# A minibinder against a Nostocales carrier domain

The starting design was a 76-residue minibinder that set its first helix and part of its β-sheet against a largely helical patch of the target, a carrier domain-containing protein from Nostocales.

Target sequence: MPNRQEILEILGEAMEINSADITEETALKNLGDAWDSVAILSVISIIDSYAQKSIPVNAIVESKTIKDLIDLVYKNDNQVISYQ

Starting binder sequence: SRIEVVVPRKELAEFLEEVKELAEEVAKFGLRVKPGGVEPLPDPNKLIATFYIVDEKDRPLVEIVVELVPDGEVNN

In silico complex, binder last:
């Protein structure tokens, strides 16, 4: 299982963005036209490769930041990601 | 000049490789594959993604419409 930085780098490669230019706080809308049909399908494929469960497609499409995408990879059966 | 494809989720990585191969093939004719957008569907596990084959002036010659579906739904 890759760590969070490694997932970030894999996502950047899929979107053809230099990983040095993004952080977990990067908003997907700030990628502009790079967040297109190919990018979204590629990200779905990546999340499916590493996540322990099937993630709903709408959760991926509705993500707002790189952090949101990475969080989906580590989501498990008690996926209410901490009230705390 | 409209192609409709249903892609089961487990076949998505292979489909994306086919898109890359398509882009290489059409480039031999001065054409490009241009990504479009996505459209959500009522099913939270489906979406519609659109691609285009375009000419050198970005005119769409073919619209490729992809429905991503859950595994086991190569439907009816």
């Amino acid at each position: 299982m890759p760590n969070r930085q490694e997932i970030l780098e894999i996502l950047g490669e899929a979107m053809e963005i230099n990983s040095a230019d993004i952080t977990e706080e990067t908003a997907l809308k700030n990628l502009g036209d790079a967040w297109d049909s190919v990018a979204i399908l590629s990200v779905i494929s990546i999340i499916d490769s590493y996540a322990q469960k099937s993630i709903p497609v709408n959760a991926i499409v509705e993500s707002k930041t790189i952090k949101d995408l990475i969080d989906l990879v580590y989501k498990n059966d008690n996926q209410v990601i901490s009230y705390q | 000049s409209r192609i409709e494809v249903v892609v089961p989720r487990k076949e998505l990585a292979e489909f994306l490789e086919e898109v890359k191969e398509l882009a290489e093939e059409v480039a031999k004719f001065g054409l490009r594959v241009k990504p479009g957008g996505v459209e959500p569907l009522p099913d939270p596990n489906k979406l519609i993604a659109t691609f285009y084959i375009v000419d050198e002036k970005d005119r769409p010659l073919v619209e490729i419409v992809v429905e991503l579906v859950p595994d086991g739904e190569v439907n009816n």

All structures and outcomes here came from a structure prediction model, and real binding may differ.

The middle of the interface was hydrophobic, with binder Leu12, Leu16, Ala49 and Phe51 gathered around target Leu41, and binder Leu68 against target Ile44. On one flank, the backbones of binder Gly36 and Thr50 hydrogen-bonded to target Ser37. On the other, binder Arg9 formed a salt bridge with target Asp48 and a hydrogen bond to the backbone of target Ile55, while binder Pro44 made backbone hydrogen bonds with target Val57 and Asn58.

## The nonpolar face

Round 1 put leucine in place of Pro40 in the binder's second strand, and computed binding stayed about level. The proline had made no consistent contact, whereas the leucine reached target Asn58, Val61 and Glu62. Binder Val38 also picked up target Val61, but binder Pro44 stopped resting against target Asn58. The broader contact brought no clear benefit, and the edit was not kept.

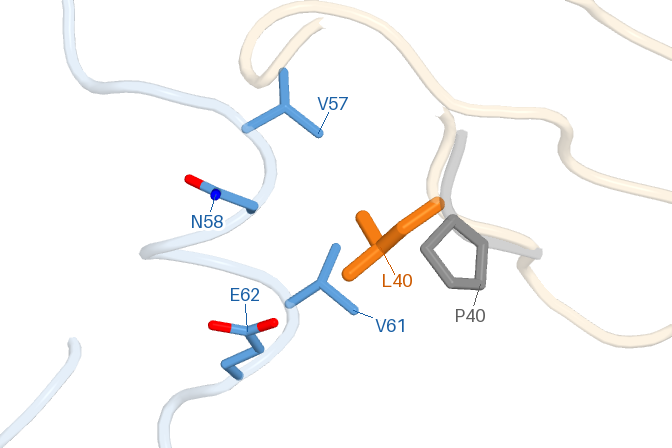
Leucine (orange) in place of binder Pro40 (gray), with target Val57, Asn58, Val61 and Glu62 in blue. Throughout, dashed lines are the polar contacts of just the one model drawn; a bond that most other predictions lack is treated as absent in the text.

In round 2, phenylalanine in place of Leu16 in the binder's first helix was predicted to diminish binding. Both side chains lay against target Leu41 and Ser42, so the contacts did not explain the drop. Perhaps the flat ring fitted that surface less well than the branched leucine, which stayed.

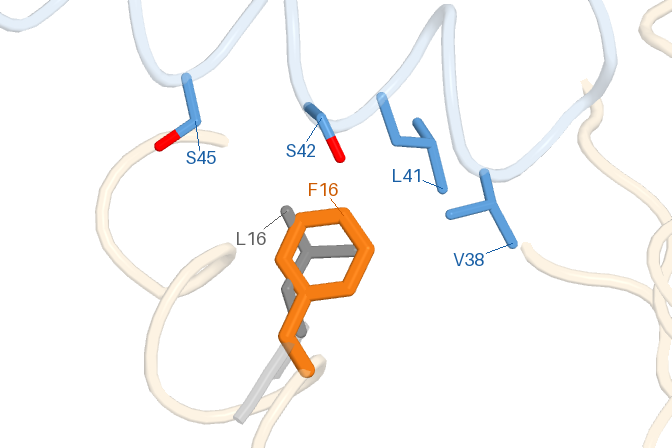
Phenylalanine in place of binder Leu16, with target Val38, Leu41, Ser42 and Ser45.

Round 3 tried asparagine in place of Leu47 in the binder's third strand, and scored far below the starting design. The asparagine still met target Val57, but offered a polar amide to a nonpolar side chain, probably a poor exchange for leucine. Elsewhere, binder Gly36 lost its backbone-to-backbone hydrogen bond with target Ser37, although binder Arg9 gained a bond to target Ser54.

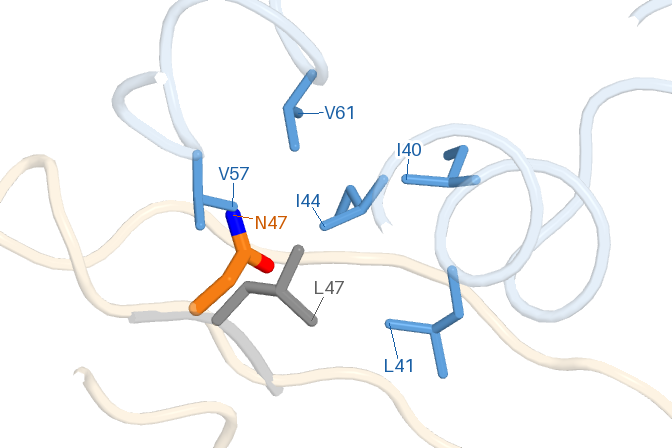
Asparagine in place of binder Leu47, with target Ile40, Leu41, Ile44, Val57 and Val61.

## The first helix and the edge of the sheet

Round 4 combined valine in place of binder Arg9, threonine in place of Asn45 and tyrosine in place of Phe51, and computed binding went down. Valine still touched target Asp48 but could form neither the salt bridge nor the hydrogen bond to target Ile55. The tyrosine kept the phenylalanine's contacts with target Val38 and Leu41, and binder position 45 remained peripheral. Binder Gly36 again lost its backbone pairing. Losing the arginine was a plausible cause, though this round did not isolate it.

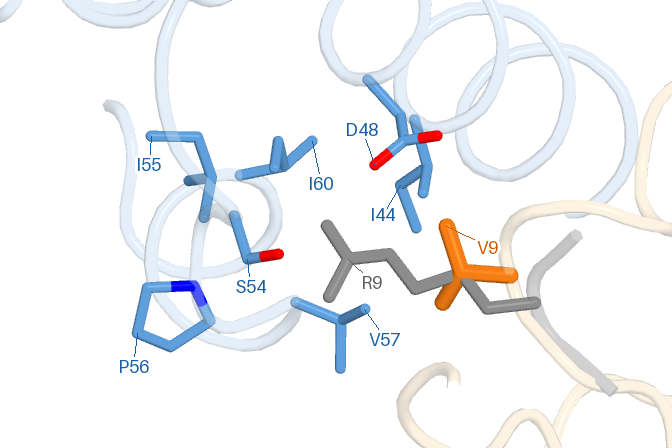
Valine in place of binder Arg9, with target Ile44, Asp48, Ile55 and Val57.

Round 5 brought tyrosine in place of binder Leu12, tyrosine in place of Gly36 and leucine in place of Asn45, leaving a design far less likely to bind, by the model. Leu12 had spanned target Leu41, Ile44 and Ser45, and its replacement held only Leu41. Binder Tyr36 grazed target Ser37 without the glycine's hydrogen bonds, while binder Leu45 stayed at the margin. Binder Pro44 also let go of target Asn58. The bulky rings may have kept the surfaces from closing together, and the starting design remained the best so far.

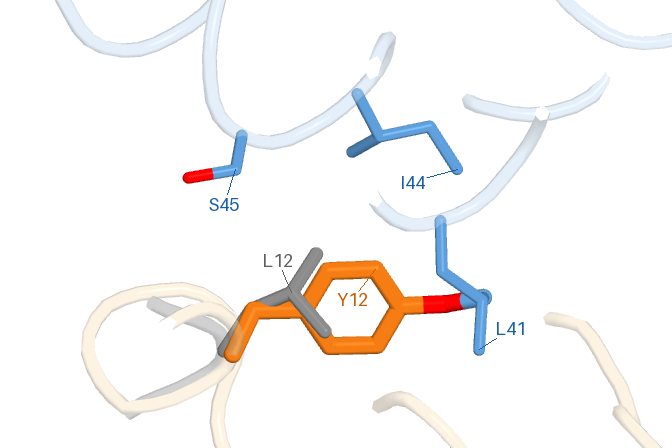
Tyrosine in place of binder Leu12, with target Leu41, Ile44 and Ser45.

With glycine in place of Pro35 in the binder's second strand, round 6 saw computed binding go up. The proline had leaned on target Asp36 and Val38, whereas the glycine only skimmed them and Ser37. Binder Leu47 gained target Val61, and binder Phe51 lost target Leu41. These contacts offered no obvious explanation, but removing the rigid ring may have let neighbouring Gly36 settle more comfortably against target Ser37. Gly35 was carried forward into all later rounds.

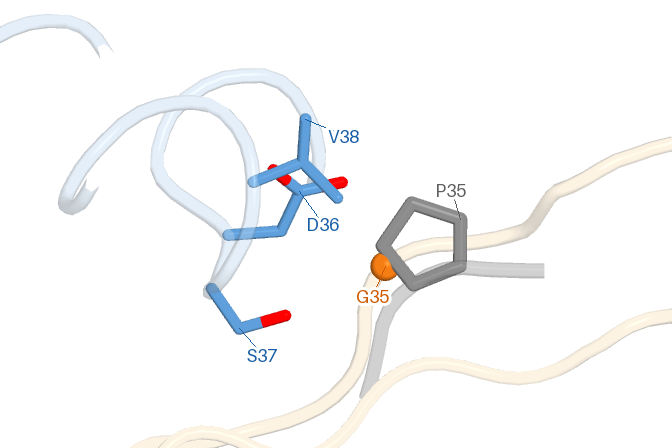
Glycine in place of binder Pro35, with target Asp36, Ser37 and Val38.

Round 7, arginine in place of Ala23 in the binder's first helix, scored about the same as the best design so far. The alanine had no lasting contact with the target, and even the long arginine only brushed target Val38. The position seemed too remote to matter much, and alanine stayed.

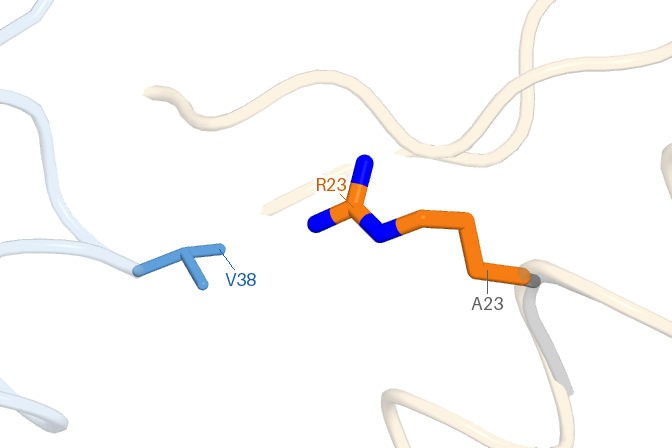
Arginine in place of binder Ala23, with target Val38.

## Along the target helix, from Ser37 to Asp48

Round 8 set lysine in place of Ala49 in the binder's third strand, and computed binding fell sharply. The alanine's methyl group had sat against target Leu41. Lysine kept that contact, pressed on target Ser37 and hydrogen-bonded to the backbone of target Asp36 and Ser37. Meanwhile, binder Val38 lost target Ser37 and binder Leu47 lost target Val61. Fitting a long, charged side chain into this tight spot probably cost more than the new bonds returned.

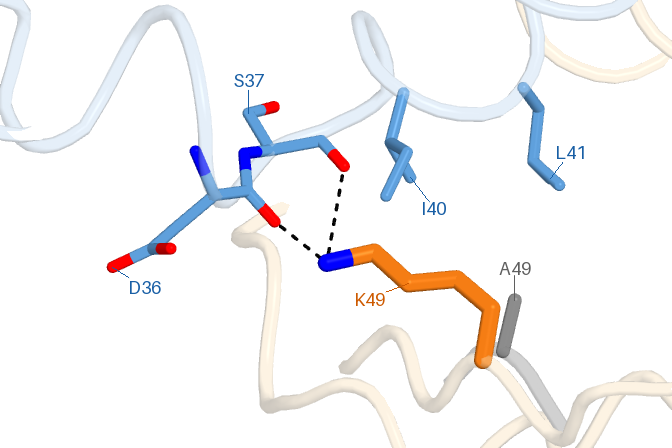
Lysine in place of binder Ala49, with target Asp36, Ser37, Ile40 and Leu41.

In round 9, valine in place of binder Arg9, lysine in place of Leu16 and glutamine in place of Gly35 were together predicted to diminish binding greatly. Valine again gave up the arginine's polar bonds, and binder Asp71 now lay near the like charge of target Asp48. Lysine traded the leucine's packing against target Leu41 and Ser42 for a hydrogen bond to that serine. Glutamine bonded to target Asp36, Ser37 and the backbone of Val38, but binder Gly36 lost its own bonds to Ser37, and binder Pro44 its packing with target Asn58. With so much disturbed, no single edit could be blamed.

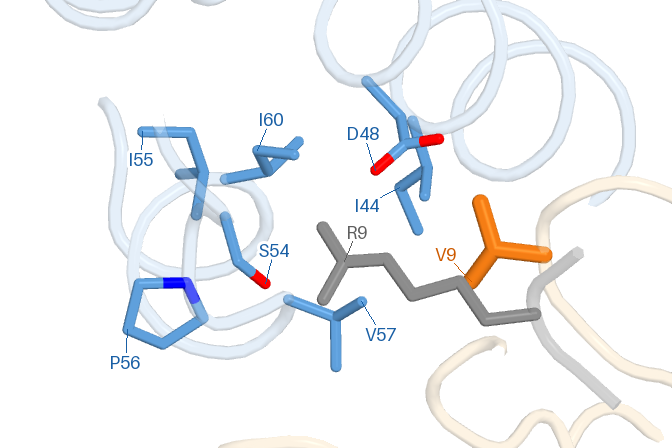
Valine in place of binder Arg9, with target Asp48, Ser54, Ile55 and Val57.

Round 10 placed phenylalanine in place of Leu68 in the binder's fourth strand, and scored far below the best design so far. The ring kept the leucine's contact with target Ile44 and added target Val57. Binder Arg9 gained a hydrogen bond to target Ser54 and binder Phe51 regained target Leu41, while binder Leu47 lost target Val61. Little in those changes accounted for so large a fall, though the ring may have crowded its neighbours.

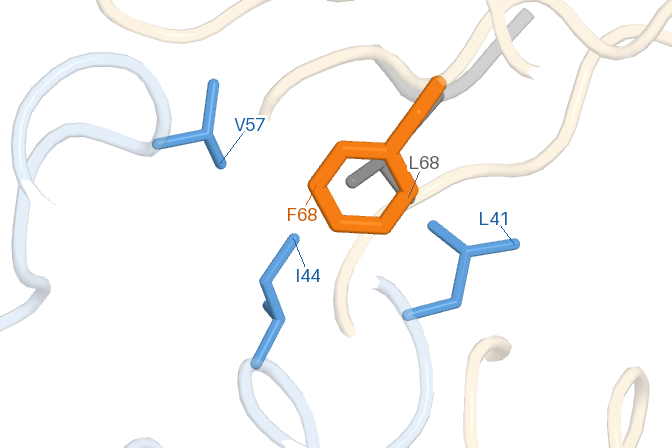
Phenylalanine in place of binder Leu68, with target Leu41, Ile44 and Val57.

Tryptophan in place of binder Arg9, in round 11, made the design much less likely to bind, by the model. The indole lay against target Asp48 and Val57, but the salt bridge and the bond to the backbone of target Ile55 were gone, as was binder Leu47's contact with target Val61. As a lone edit, it suggested that bulk could not stand in for arginine's charge and hydrogen bonding.

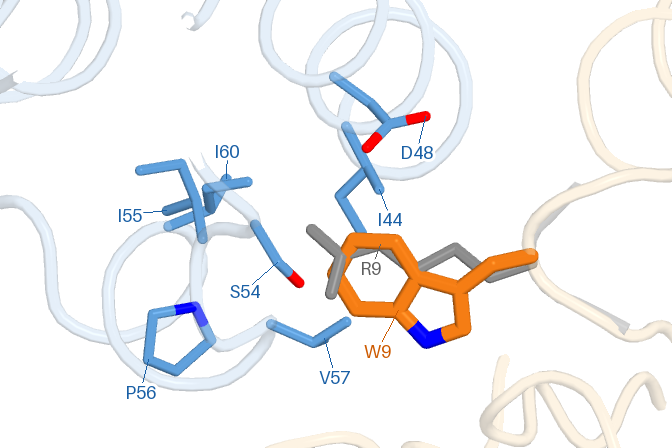
Tryptophan in place of binder Arg9, with target Ile44, Asp48, Ile55 and Val57.

Round 12 joined tyrosine in place of binder Arg9 with asparagine in place of Gly37 and methionine in place of Phe51, and computed binding went down. The tyrosine rested on target Val57 without the arginine's polar bonds, and binder Leu47 lost target Val61. Binder position 37 still only grazed target Ser37, and methionine preserved the contact with target Val38. The missing arginine was again the likeliest cause, although the other edits may have contributed.

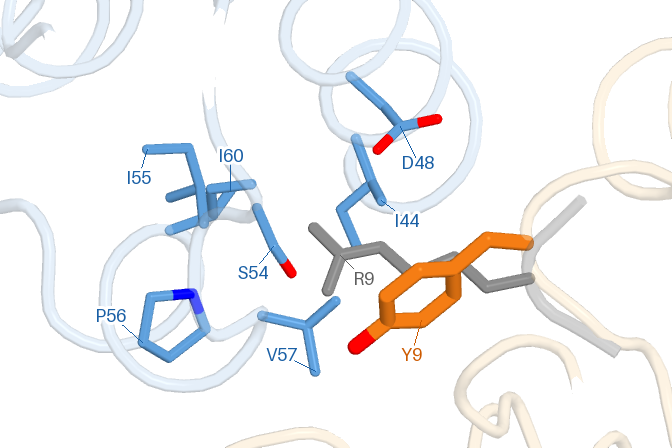
Tyrosine in place of binder Arg9, with target Ile44, Asp48, Ile55 and Val57.

## Around target Leu41

In round 13, serine in place of binder Leu12 was predicted to diminish binding. The small polar side chain lost target Ile44 and scarcely reached target Leu41 and Ser45. Binder Phe51 gained target Ser37 and Leu41, while binder Leu47 lost target Val61. Serine presumably left bare a nonpolar patch that leucine had covered well.

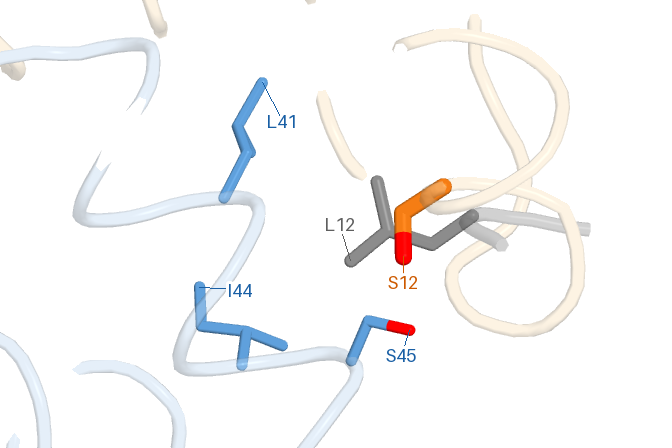
Serine in place of binder Leu12, with target Leu41, Ile44 and Ser45.

Round 14 tried leucine in place of binder Ala49, and scored below the best design so far. Leucine added target Ser37 and Ile40 to the alanine's contact with Leu41, but binder Leu47 came away from target Val57. The penalty was milder than with lysine, suggesting that extra size was a problem here even without charge.

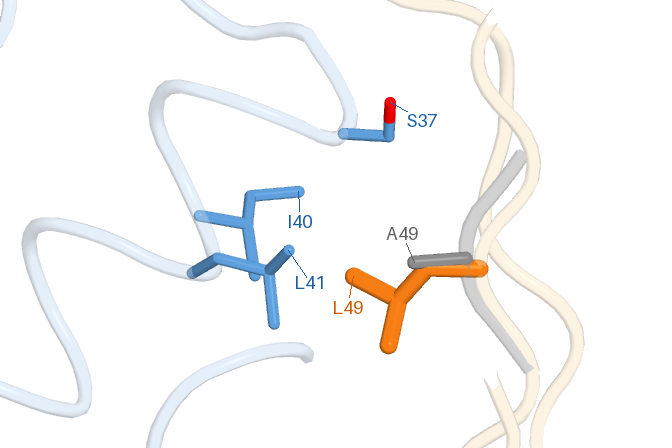
Leucine in place of binder Ala49, with target Ser37, Ile40 and Leu41.

Round 15 introduced threonine in place of binder Gly36, leucine in place of Lys46 and tryptophan in place of Ala49, and computed binding dropped steeply. The tryptophan spread over target Ser37, Val38 and Leu41 and hydrogen-bonded to the serine, but the backbone bonds from binder positions 36 and 50 to that serine disappeared. Binder Phe51 lost target Val38, and target Val61 passed from binder Leu47 to binder Val38. Binder position 46 stayed marginal. Crowding near target Ser37 was a reasonable reading, though the edits could not be separated, and none was kept.

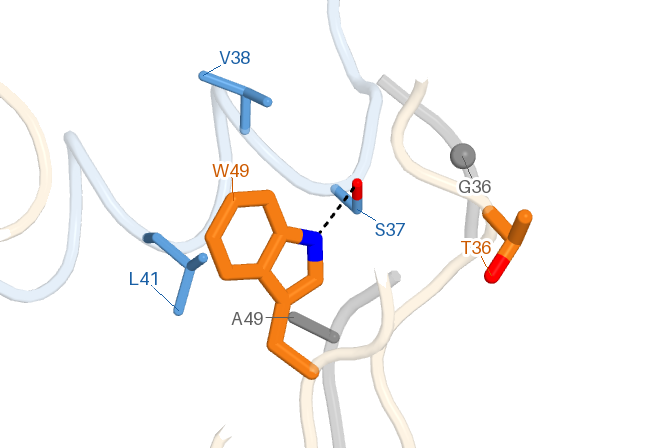
Tryptophan in place of binder Ala49 and threonine in place of binder Gly36, with target Ser37, Val38 and Leu41.

## The rim of the interface

In round 16, proline in place of binder Ala13, leucine in place of Pro40 and arginine in place of Lys57 were together predicted to boost binding, and all were kept. Binder Pro13, like the alanine, only brushed target Ser45, and binder position 57 had no steady contact before or after. Leucine again reached target Asn58, Val61 and Glu62 where proline had held nothing, while binder Pro44 lost its packing with target Asn58 and binder Leu47 lost target Val61. The leucine made the most visible change, yet alone it had been neutral in round 1, before Gly35 was present. The gain could therefore not be assigned to any one edit.

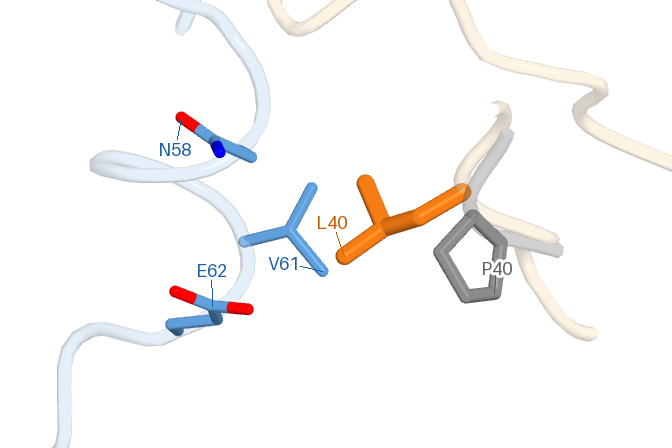
Leucine in place of binder Pro40, with target Asn58, Val61 and Glu62.

## The whole interface

The best design overall came from round 16. It differed from the start by Pro13, Gly35, Leu40 and Arg57, and its computed binding was far higher.

Final binder sequence: SRIEVVVPRKELPEFLEEVKELAEEVAKFGLRVKGGGVELLPDPNKLIATFYIVDERDRPLVEIVVELVPDGEVNN

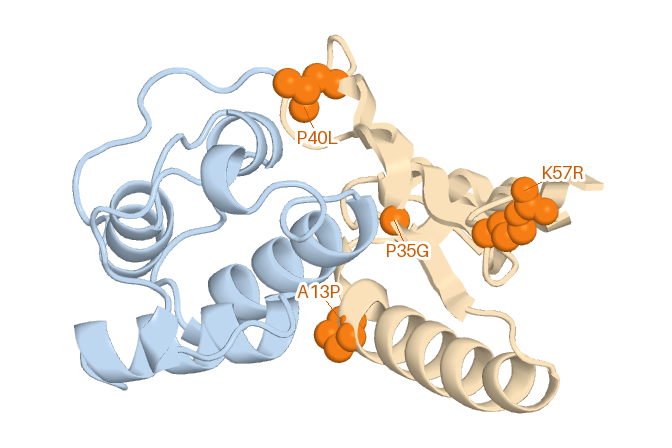
The final complex, with the target pale blue, the binder pale orange and the side chains that differ from the start as orange spheres.

The predictions favored a binder that covered the target's nonpolar face with medium-sized aliphatic side chains: binder Leu12 and Leu16 over target Leu41, binder Leu68 on target Ile44, and binder Leu47 on target Val57. Binder position 49 did best as a small alanine. On one flank, they favored binder Arg9, linking target Asp48 and the backbone of Ile55. On the other, they favored glycines at binder positions 35 and 36, with the backbones of Gly36 and Thr50 bonded to target Ser37. Binder Leu40 at the rim was favored only as part of a combination.

By the model, the things to avoid were aromatic rings at binder positions 16 and 68, polar side chains at 12 and 47, extra bulk at 49 and probably at 36, and the loss of Arg9. New contacts were a poor guide to predicted binding, especially when they came at the expense of the backbone hydrogen bonds to target Ser37.